Mutations in an antibody Fv against a bacterial phasin domain-containing protein

Target, a phasin domain-containing protein from Bacteria (possibly a single domain of it): MYTEFFKTFSDQTEKNFEPYIKFNKLVTKNVEVLTELQLNAIRTYSDLGLAQMKAASEIKDVTSLTSFNSQQLGVLNKLSQQMMDDSKKLQNIAKEFKDDVEKLASENLKTVTPA

Starting Fv, with VH and VL each numbered sequentially: VH: EVQLQQSGPELVKPGASVKMSCKASGYSFNLFEMHWVKQKPGQGLEWIGYIYPGDSNTKYNEKFKGKATLTSDKSSSTAYMELSSLTSEDSAVYYCARGETLEYWGQGTLVTVSA VL: DIVMTQSPATLSVTPGDRVSLSCRASQSVLSFLHWYRQKSHESPRLLIKYVSELVSGIPSRFSGSGSGSDFTLSINSVEPEDVGVYYCQNSFNLPYTFGSGTKLEIK

Predicted structure:
Amino acid sequence: MYTEFFKTFSDQTEKNFEPYIKFNKLVTKNVEVLTELQLNAIRTYSDLGLAQMKAASEIKDVTSLTSFNSQQLGVLNKLSQQMMDDSKKLQNIAKEFKDDVEKLASENLKTVTPA
Amino acid sequence: EVQLQQSGPELVKPGASVKMSCKASGYSFNLFEMHWVKQKPGQGLEWIGYIYPGDSNTKYNEKFKGKATLTSDKSSSTAYMELSSLTSEDSAVYYCARGETLEYWGQGTLVTVSA
Amino acid sequence: DIVMTQSPATLSVTPGDRVSLSCRASQSVLSFLHWYRQKSHESPRLLIKYVSELVSGIPSRFSGSGSGSDFTLSINSVEPEDVGVYYCQNSFNLPYTFGSGTKLEIK
């Protein structure tokens, strides 16, 4: 008697929480991907900045100044490409999250039909 | 676990085209670049280009523009590369590799161009 | 295109030796330099990213150093399983470019 009651109650509770569990899994996946993008961006921008600061501190003559200017142009190009690529990835992460949430909502509507 | 499974070996005639596949699993296919790399027998590695499946954006090594065409299919998590106007110089193993640092690689697709 | 020059082309060593593989870029790639090992009949495997960051699962005997245009991959104590061809790769600019490779052999 009590064992069957706890099993029935547990099963009903699990069914009621399933949509929340699935949504939390979607959020977790997206936070993980976003975190990876952010950490990679921090590494890239920091490395570019530090490289330019180091090169600037080593300017001693025309040769080192020329090398600094050449590196600066390469750094600006890399920075521009990285910012464009990161922006596109952020947009796609947001789009995929939106699509996944809409799919989950659609699935829940199919399983819950008012009388 | 991230896996990249490439299509099997191809034996083709000069002047024909070949299309190979790279099926991805274990990660969000749309969120990572898929790169392609050529390796002629007994030789080094040559970067062909990449596709970002999230928006189908492509970048090509200028050497392979007009030779290689990169596409992807989000629904099957599969990236494709088509090589056109094949010559003996196109005989090689072709790899797909995921991510900006090429952290995961497929097993390679051998293409042999023979009269 | 940035040309990546590796030396030596072949390196024959005894197990336990410390070895260093050189990679030189034709222009600065800053820290955007990665190392791969390709064993016979296998795909390349990423060993080190961004000059010195050891990839998870790669033994600690591997290390990387350098900056700008001169880079070194070091193996503190070579083991028989380390046989293969080692490639450096530029990711600073497109196109990505690989070095010609260094073949590591055991005597």

All structures and outcomes described here were predicted by a model, and none was measured in an experiment.

Design 1. VH Y52R, in CDR-H2, was predicted to be neutral relative to the starting Fv, which remained the baseline. The tyrosine had rested against target K89 and N92 and hydrogen-bonded to N92. Arginine still lay along K89, but exchanged the N92 contacts for a salt bridge to target D85. Nearby, VH N30 lost its backbone hydrogen bond to target N92 and VH E33 no longer pressed against K89, while VH E103 ceased to sit near the like-charged target E36. The gains and losses appeared to cancel.

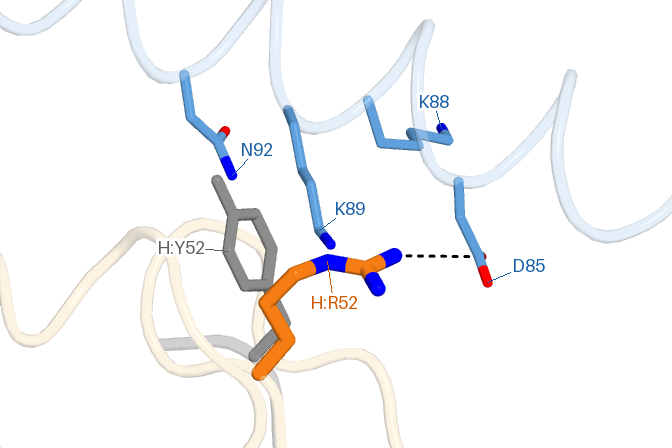
VH Y52R with target D85, K88, K89 and N92, with the old side chain in gray, the new one in orange and target residues in blue. Dashes in these pictures mark polar contacts in a single prediction; the description keeps to bonds found in a majority of the models.

Design 2. VL S28Y, in CDR-L1, left computed binding about where it was, and the baseline stood. Serine had made no consistent contact with the target, whereas the longer tyrosine reached target Q71. Laying a ring against this flexible, polar side chain at the edge of the site probably buried too little surface to matter.

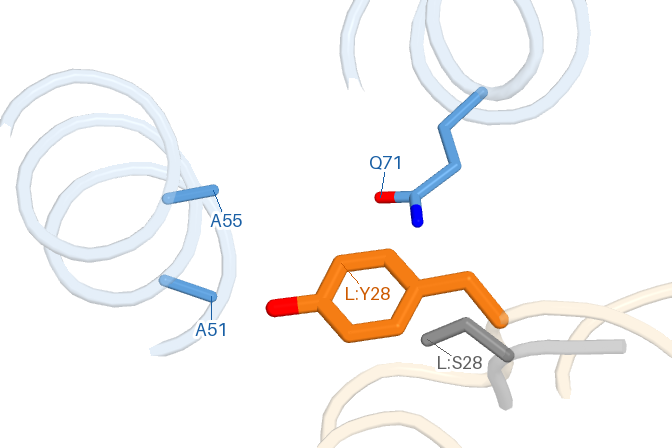
VL S28Y with target A51, A55 and Q71.

Design 3. VL Y50H, in CDR-L2, was neutral by the model and was not kept. Both rings leaned against target R43, so the smaller histidine seemed able to do the tyrosine's job. The like-charge pairing of VH E103 with target E36 disappeared here too, again with no net gain.

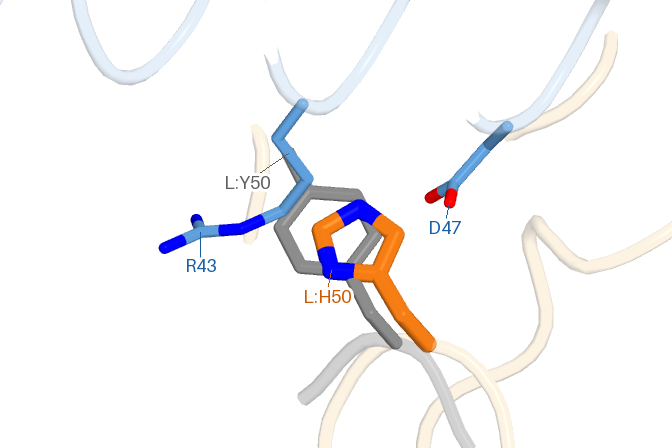
VL Y50H with target R43 and D47.

Design 4. With VH E33Y, in CDR-H1, the Fv was about as likely to bind as the baseline, by the model, so glutamate stayed. It had a mixed environment, forming a salt bridge with target K89 while sitting close to the negative charge of target D85. Tyrosine kept the side-chain contact with K89 and hydrogen-bonded to D85. Giving up an attraction while relieving a repulsion plausibly amounted to an even trade.

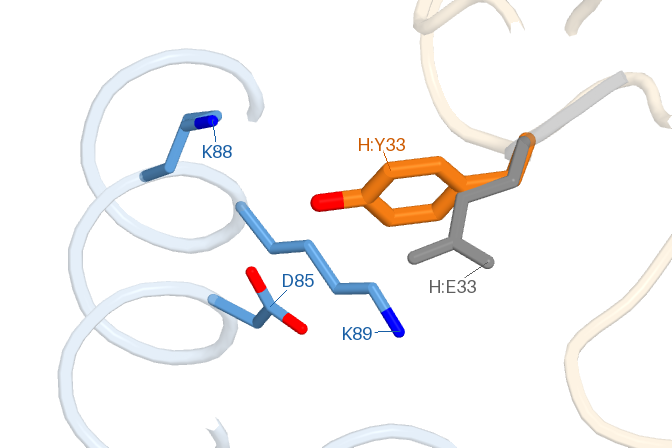
VH E33Y with target D85, K88 and K89.

Design 5. VL L30F, in CDR-L1, was predicted to be beneficial and became the new baseline. Leucine had reached only target A51. Phenylalanine kept that contact and extended across target L48, Q71 and V75, spanning two helical stretches. This patch is largely nonpolar, and the small A51 leaves room for a broad ring, so fuller burial of hydrophobic surface was the likely source of the gain. Design 2 had also reached Q71, which suggested that the nonpolar residues were the valuable part.

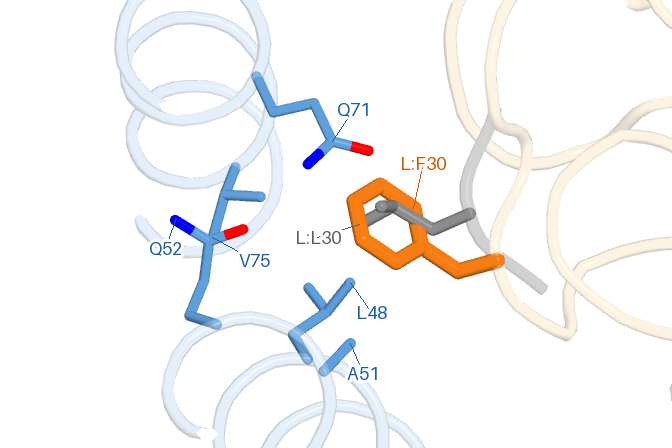
VL L30F with target L48, A51, Q52, Q71 and V75.

Design 6. VH S28L, in CDR-H1, raised computed binding and was carried forward alongside VL L30F. In the baseline, serine had touched target K29 and hydrogen-bonded to it. Leucine gave up the hydrogen bond but stayed against K29, whose long aliphatic stem can partner a nonpolar side chain. A salt bridge also appeared between the framework residue VH K74 and target E96. The benefit could have come from the local packing, from that more distant charge pair, or from both.

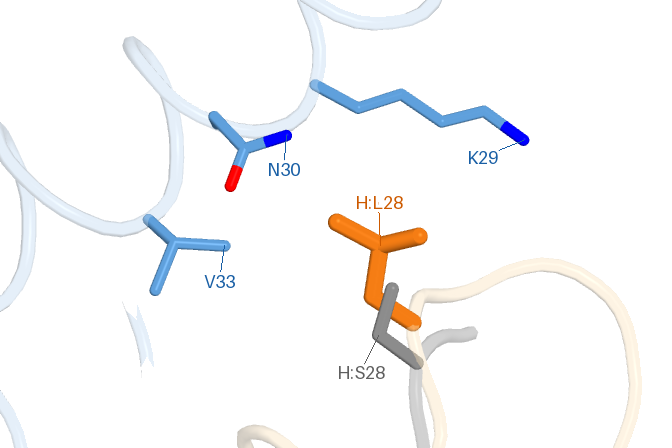
VH S28L with target K29, N30 and V33.

Design 7. VH N30F, in CDR-H1, was predicted to be strongly deleterious and was discarded. Asparagine had lain against target E96 and hydrogen-bonded to it. Phenylalanine still touched E96 but offered no polar group to the carboxylate. Its neighbors suffered as well: VH L31 lost contact with target E96, VH F32 with target V33, and VH E33 its close packing with target K89. The bulky ring probably both removed a useful hydrogen bond and disturbed the seating of the loop.

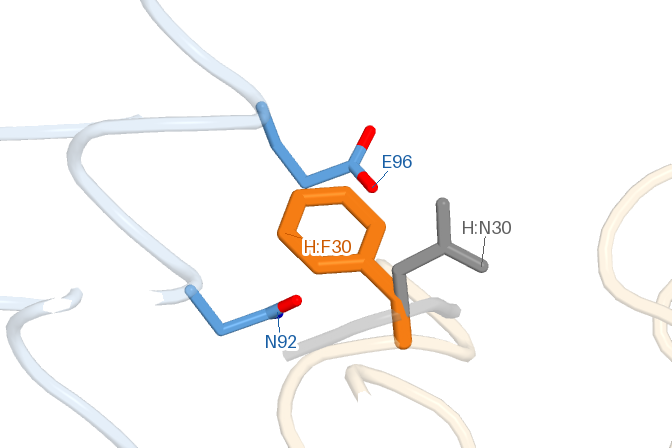
VH N30F with target N92 and E96.

Design 8. VL L94F, in CDR-L3, made no appreciable difference to computed binding, and leucine was retained. Neither side chain engaged the target consistently. The substitution that had helped at VL 30 apparently had no surface to cover here.

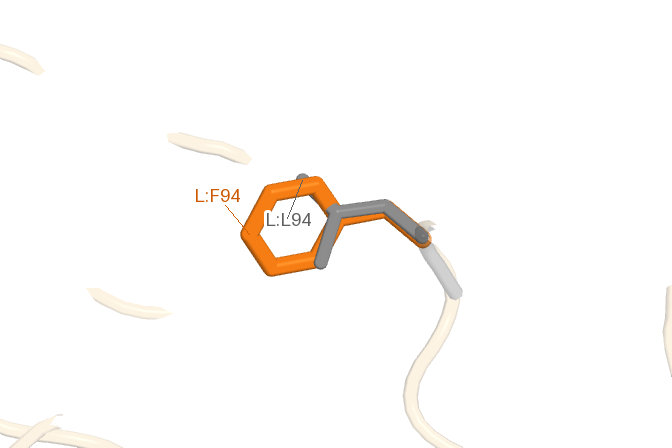
VL L94F, with no target residue close enough to be drawn.

Design 9. VH Y52E, in CDR-H2, sent computed binding sharply down, leaving the baseline in place. Tyrosine had covered target K89 and N92. Glutamate lost both contacts and put a negative charge near target D85. The packing of VH E33 against target K89 and the salt bridge from VH K74 to target E96 also went. Arginine had been tolerated here on the starting Fv, so the ring itself did not seem essential. More likely, the position needed a side chain that could lie along K89 without repelling D85.

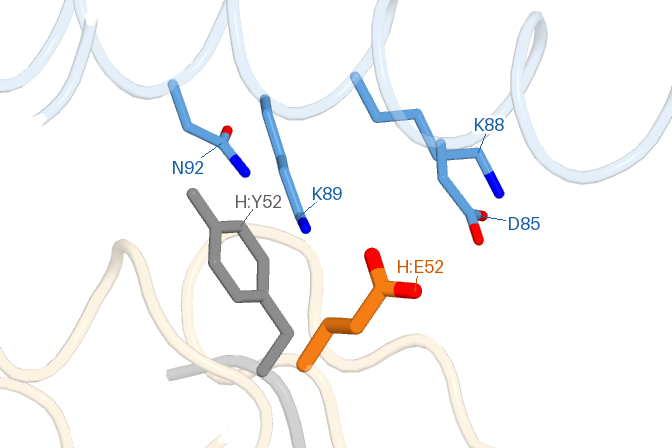
VH Y52E with target D85, K88, K89 and N92.

Design 10. VL Y50R, in CDR-L2, was predicted to be neutral and was not adopted. Like tyrosine, arginine lay against target R43. It added a hydrogen bond to target N40 but brought two positive charges together, and these effects may have offset each other. Tyrosine, histidine and arginine all have flat groups that can rest against a guanidinium, which might explain why they were interchangeable.

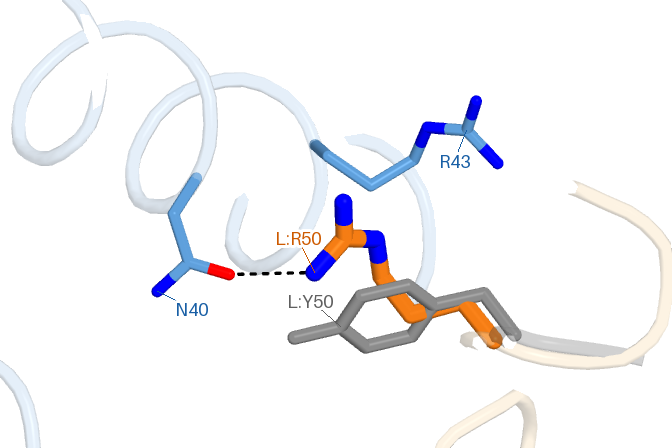
VL Y50R with target N40 and R43.

Design 11. For VH E100W, in CDR-H3, computed binding held level, and the baseline was unchanged. Glutamate had formed a salt bridge with target K89. Tryptophan instead settled against target E36, L37 and N40, on another helical stretch. The new, partly polar surface seemingly made up for the lost charge pair and no more. As in design 4, one salt bridge to K89 could be exchanged for other contacts.

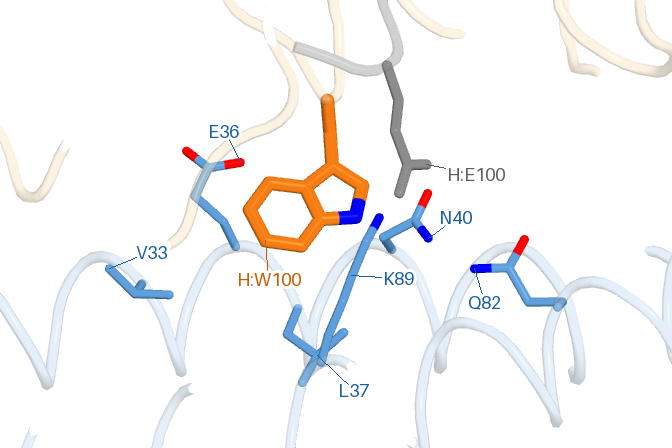
VH E100W with target V33, E36, L37, N40, Q82 and K89.

Design 12. VH G54M, in CDR-H2, made the Fv less likely to bind, by the model, and was dropped. Glycine had only grazed target N92 and E96. Methionine made fuller contact with target N92 and K95, and VH D55 gained a salt bridge to target K88. However, VH E33 lost its packing against target K89, and the bridge between VH K74 and target E96 broke. A side chain at this spot may have shifted the loop or altered a turn that suited glycine, costing more than the added contacts returned.

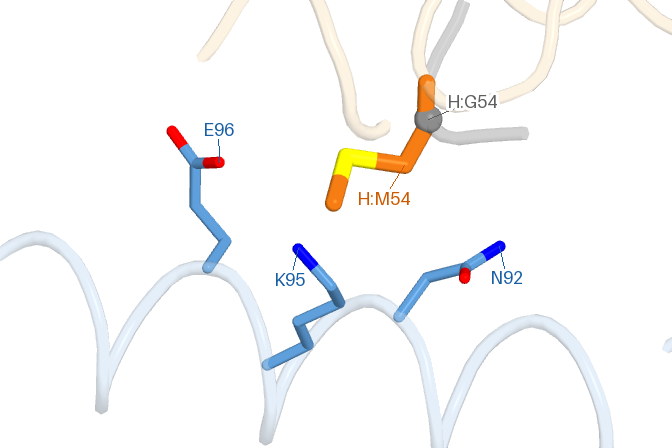
VH G54M with target N92, K95 and E96.

Design 13. VL F92W, in CDR-L3, was deleterious in the prediction, so phenylalanine stayed. It had lain along target K78 and hydrogen-bonded to it through the backbone. Tryptophan preserved both interactions and also reached target L48 and G74. At the same time, VL F32 lost its contact with L48, and VL S91 lost its backbone hydrogen bond to K78. The larger ring appeared to displace its neighbors in a space that was already well filled.

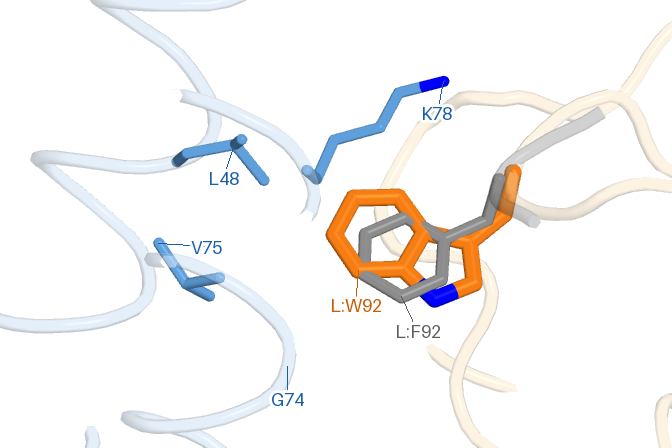
VL F92W with target L48, G74, V75 and K78.

Design 14. VH K59D, in CDR-H2, was neutral for computed binding and was not carried forward. Neither lysine nor aspartate held a lasting contact with the target. The position was presumably too far from the interface for even a charge reversal to register.

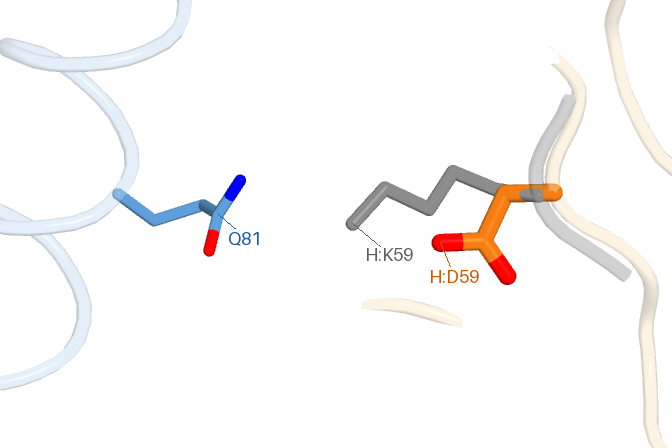
VH K59D with target Q81.

Design 15. VL E53T, in CDR-L2, neither raised nor lowered computed binding noticeably, and the baseline kept its glutamate. That residue had formed a salt bridge with target R43, which the shorter threonine only brushed. The bridge therefore seemed to contribute little, as is common for charge pairs that water can readily reach.

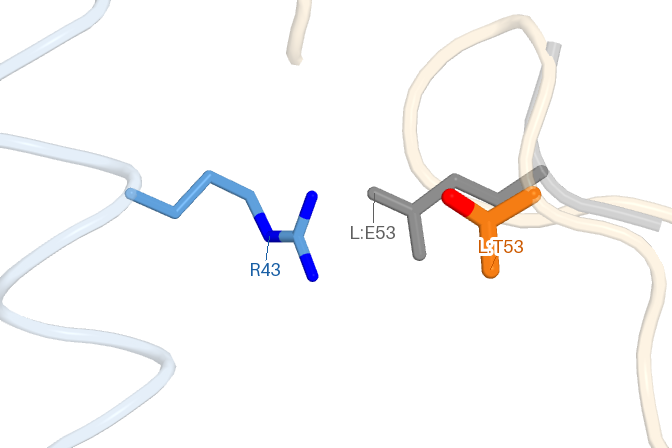
VL E53T with target R43.

Design 16. VH P53I, in CDR-H2, made the Fv more likely to bind, by the model, and joined VL L30F and VH S28L in the baseline. Neither proline nor isoleucine made a persistent contact with the target, so the contacts did not explain the gain. Replacing proline may have changed the shape or internal packing of the loop next to VH Y52, but that remained conjecture.

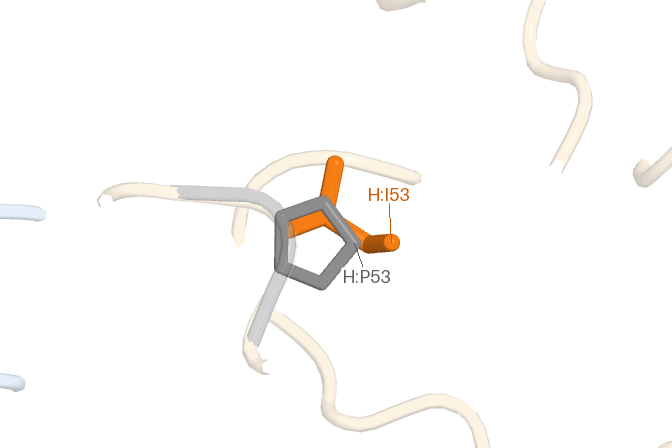
VH P53I, with no target residue close enough to be drawn.

Design 17. VL E53Y, in CDR-L2, lowered computed binding steeply and was rejected. The salt bridge to target R43 gave way to a ring contact with target D47, and across the interface VH L28 lost touch with target N30. Since threonine had given up the same bridge without penalty on the preceding baseline, its loss was unlikely to be the whole cause. More plausibly, the bulky ring fitted poorly beside D47 and shifted the Fv on the target.

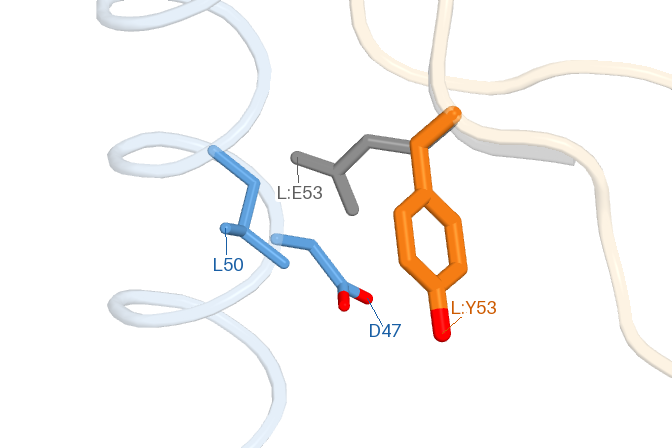
VL E53Y with target D47 and L50, with the old binder laid onto the new pose.

The best Fv overall was design 16, carrying VH S28L, VH P53I and VL L30F. It was far more likely to bind than the starting Fv, by the model, although its predicted interface was only moderately confident.

Final sequence: VH: EVQLQQSGPELVKPGASVKMSCKASGYLFNLFEMHWVKQKPGQGLEWIGYIYIGDSNTKYNEKFKGKATLTSDKSSSTAYMELSSLTSEDSAVYYCARGETLEYWGQGTLVTVSA VL: DIVMTQSPATLSVTPGDRVSLSCRASQSVFSFLHWYRQKSHESPRLLIKYVSELVSGIPSRFSGSGSGSDFTLSINSVEPEDVGVYYCQNSFNLPYTFGSGTKLEIK

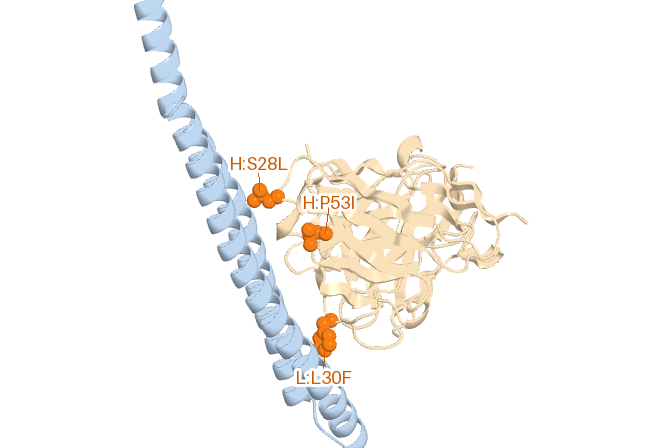
The whole final complex, with the target in pale blue, the Fv in pale orange and the side chains that differ from the start as orange spheres.

The predictions favored a binder that covered the nonpolar parts of this helical surface while leaving its polar contacts undisturbed. On the VL side, that meant a phenylalanine at VL 30 over target L48, A51, Q71 and V75. Target K78 was held by VL F32, VL F92 and backbone hydrogen bonds from VL S91 and F92, with phenylalanine preferred to tryptophan at VL 92. VL S31 hydrogen-bonded to target D47. Target R43 accepted any of the flat side chains tried at VL 50, and its salt bridge to VL E53 appeared optional.

On the VH side, the model favored leucine at VH 28 against target K29, a small hydrogen-bonding residue at VH 30 facing target E96, and tyrosine or arginine at VH 52 along target K89. Isoleucine was preferred to proline at VH 53, and glycine to methionine at VH 54. In the final design, VH L31 and F32 supplied nonpolar cover for target V33, and VH K74 paired with target E96. VH E33 and E100 both paired with target K89, and either alone could be replaced by the aromatic residue tried there.

The predictions most strongly disfavored an acid at VH 52 near target D85 and bulky rings at VH 30 or VL 53. Extra bulk at VH 54 and VL 92 was also unfavorable, apparently because its new contacts came at the expense of established ones.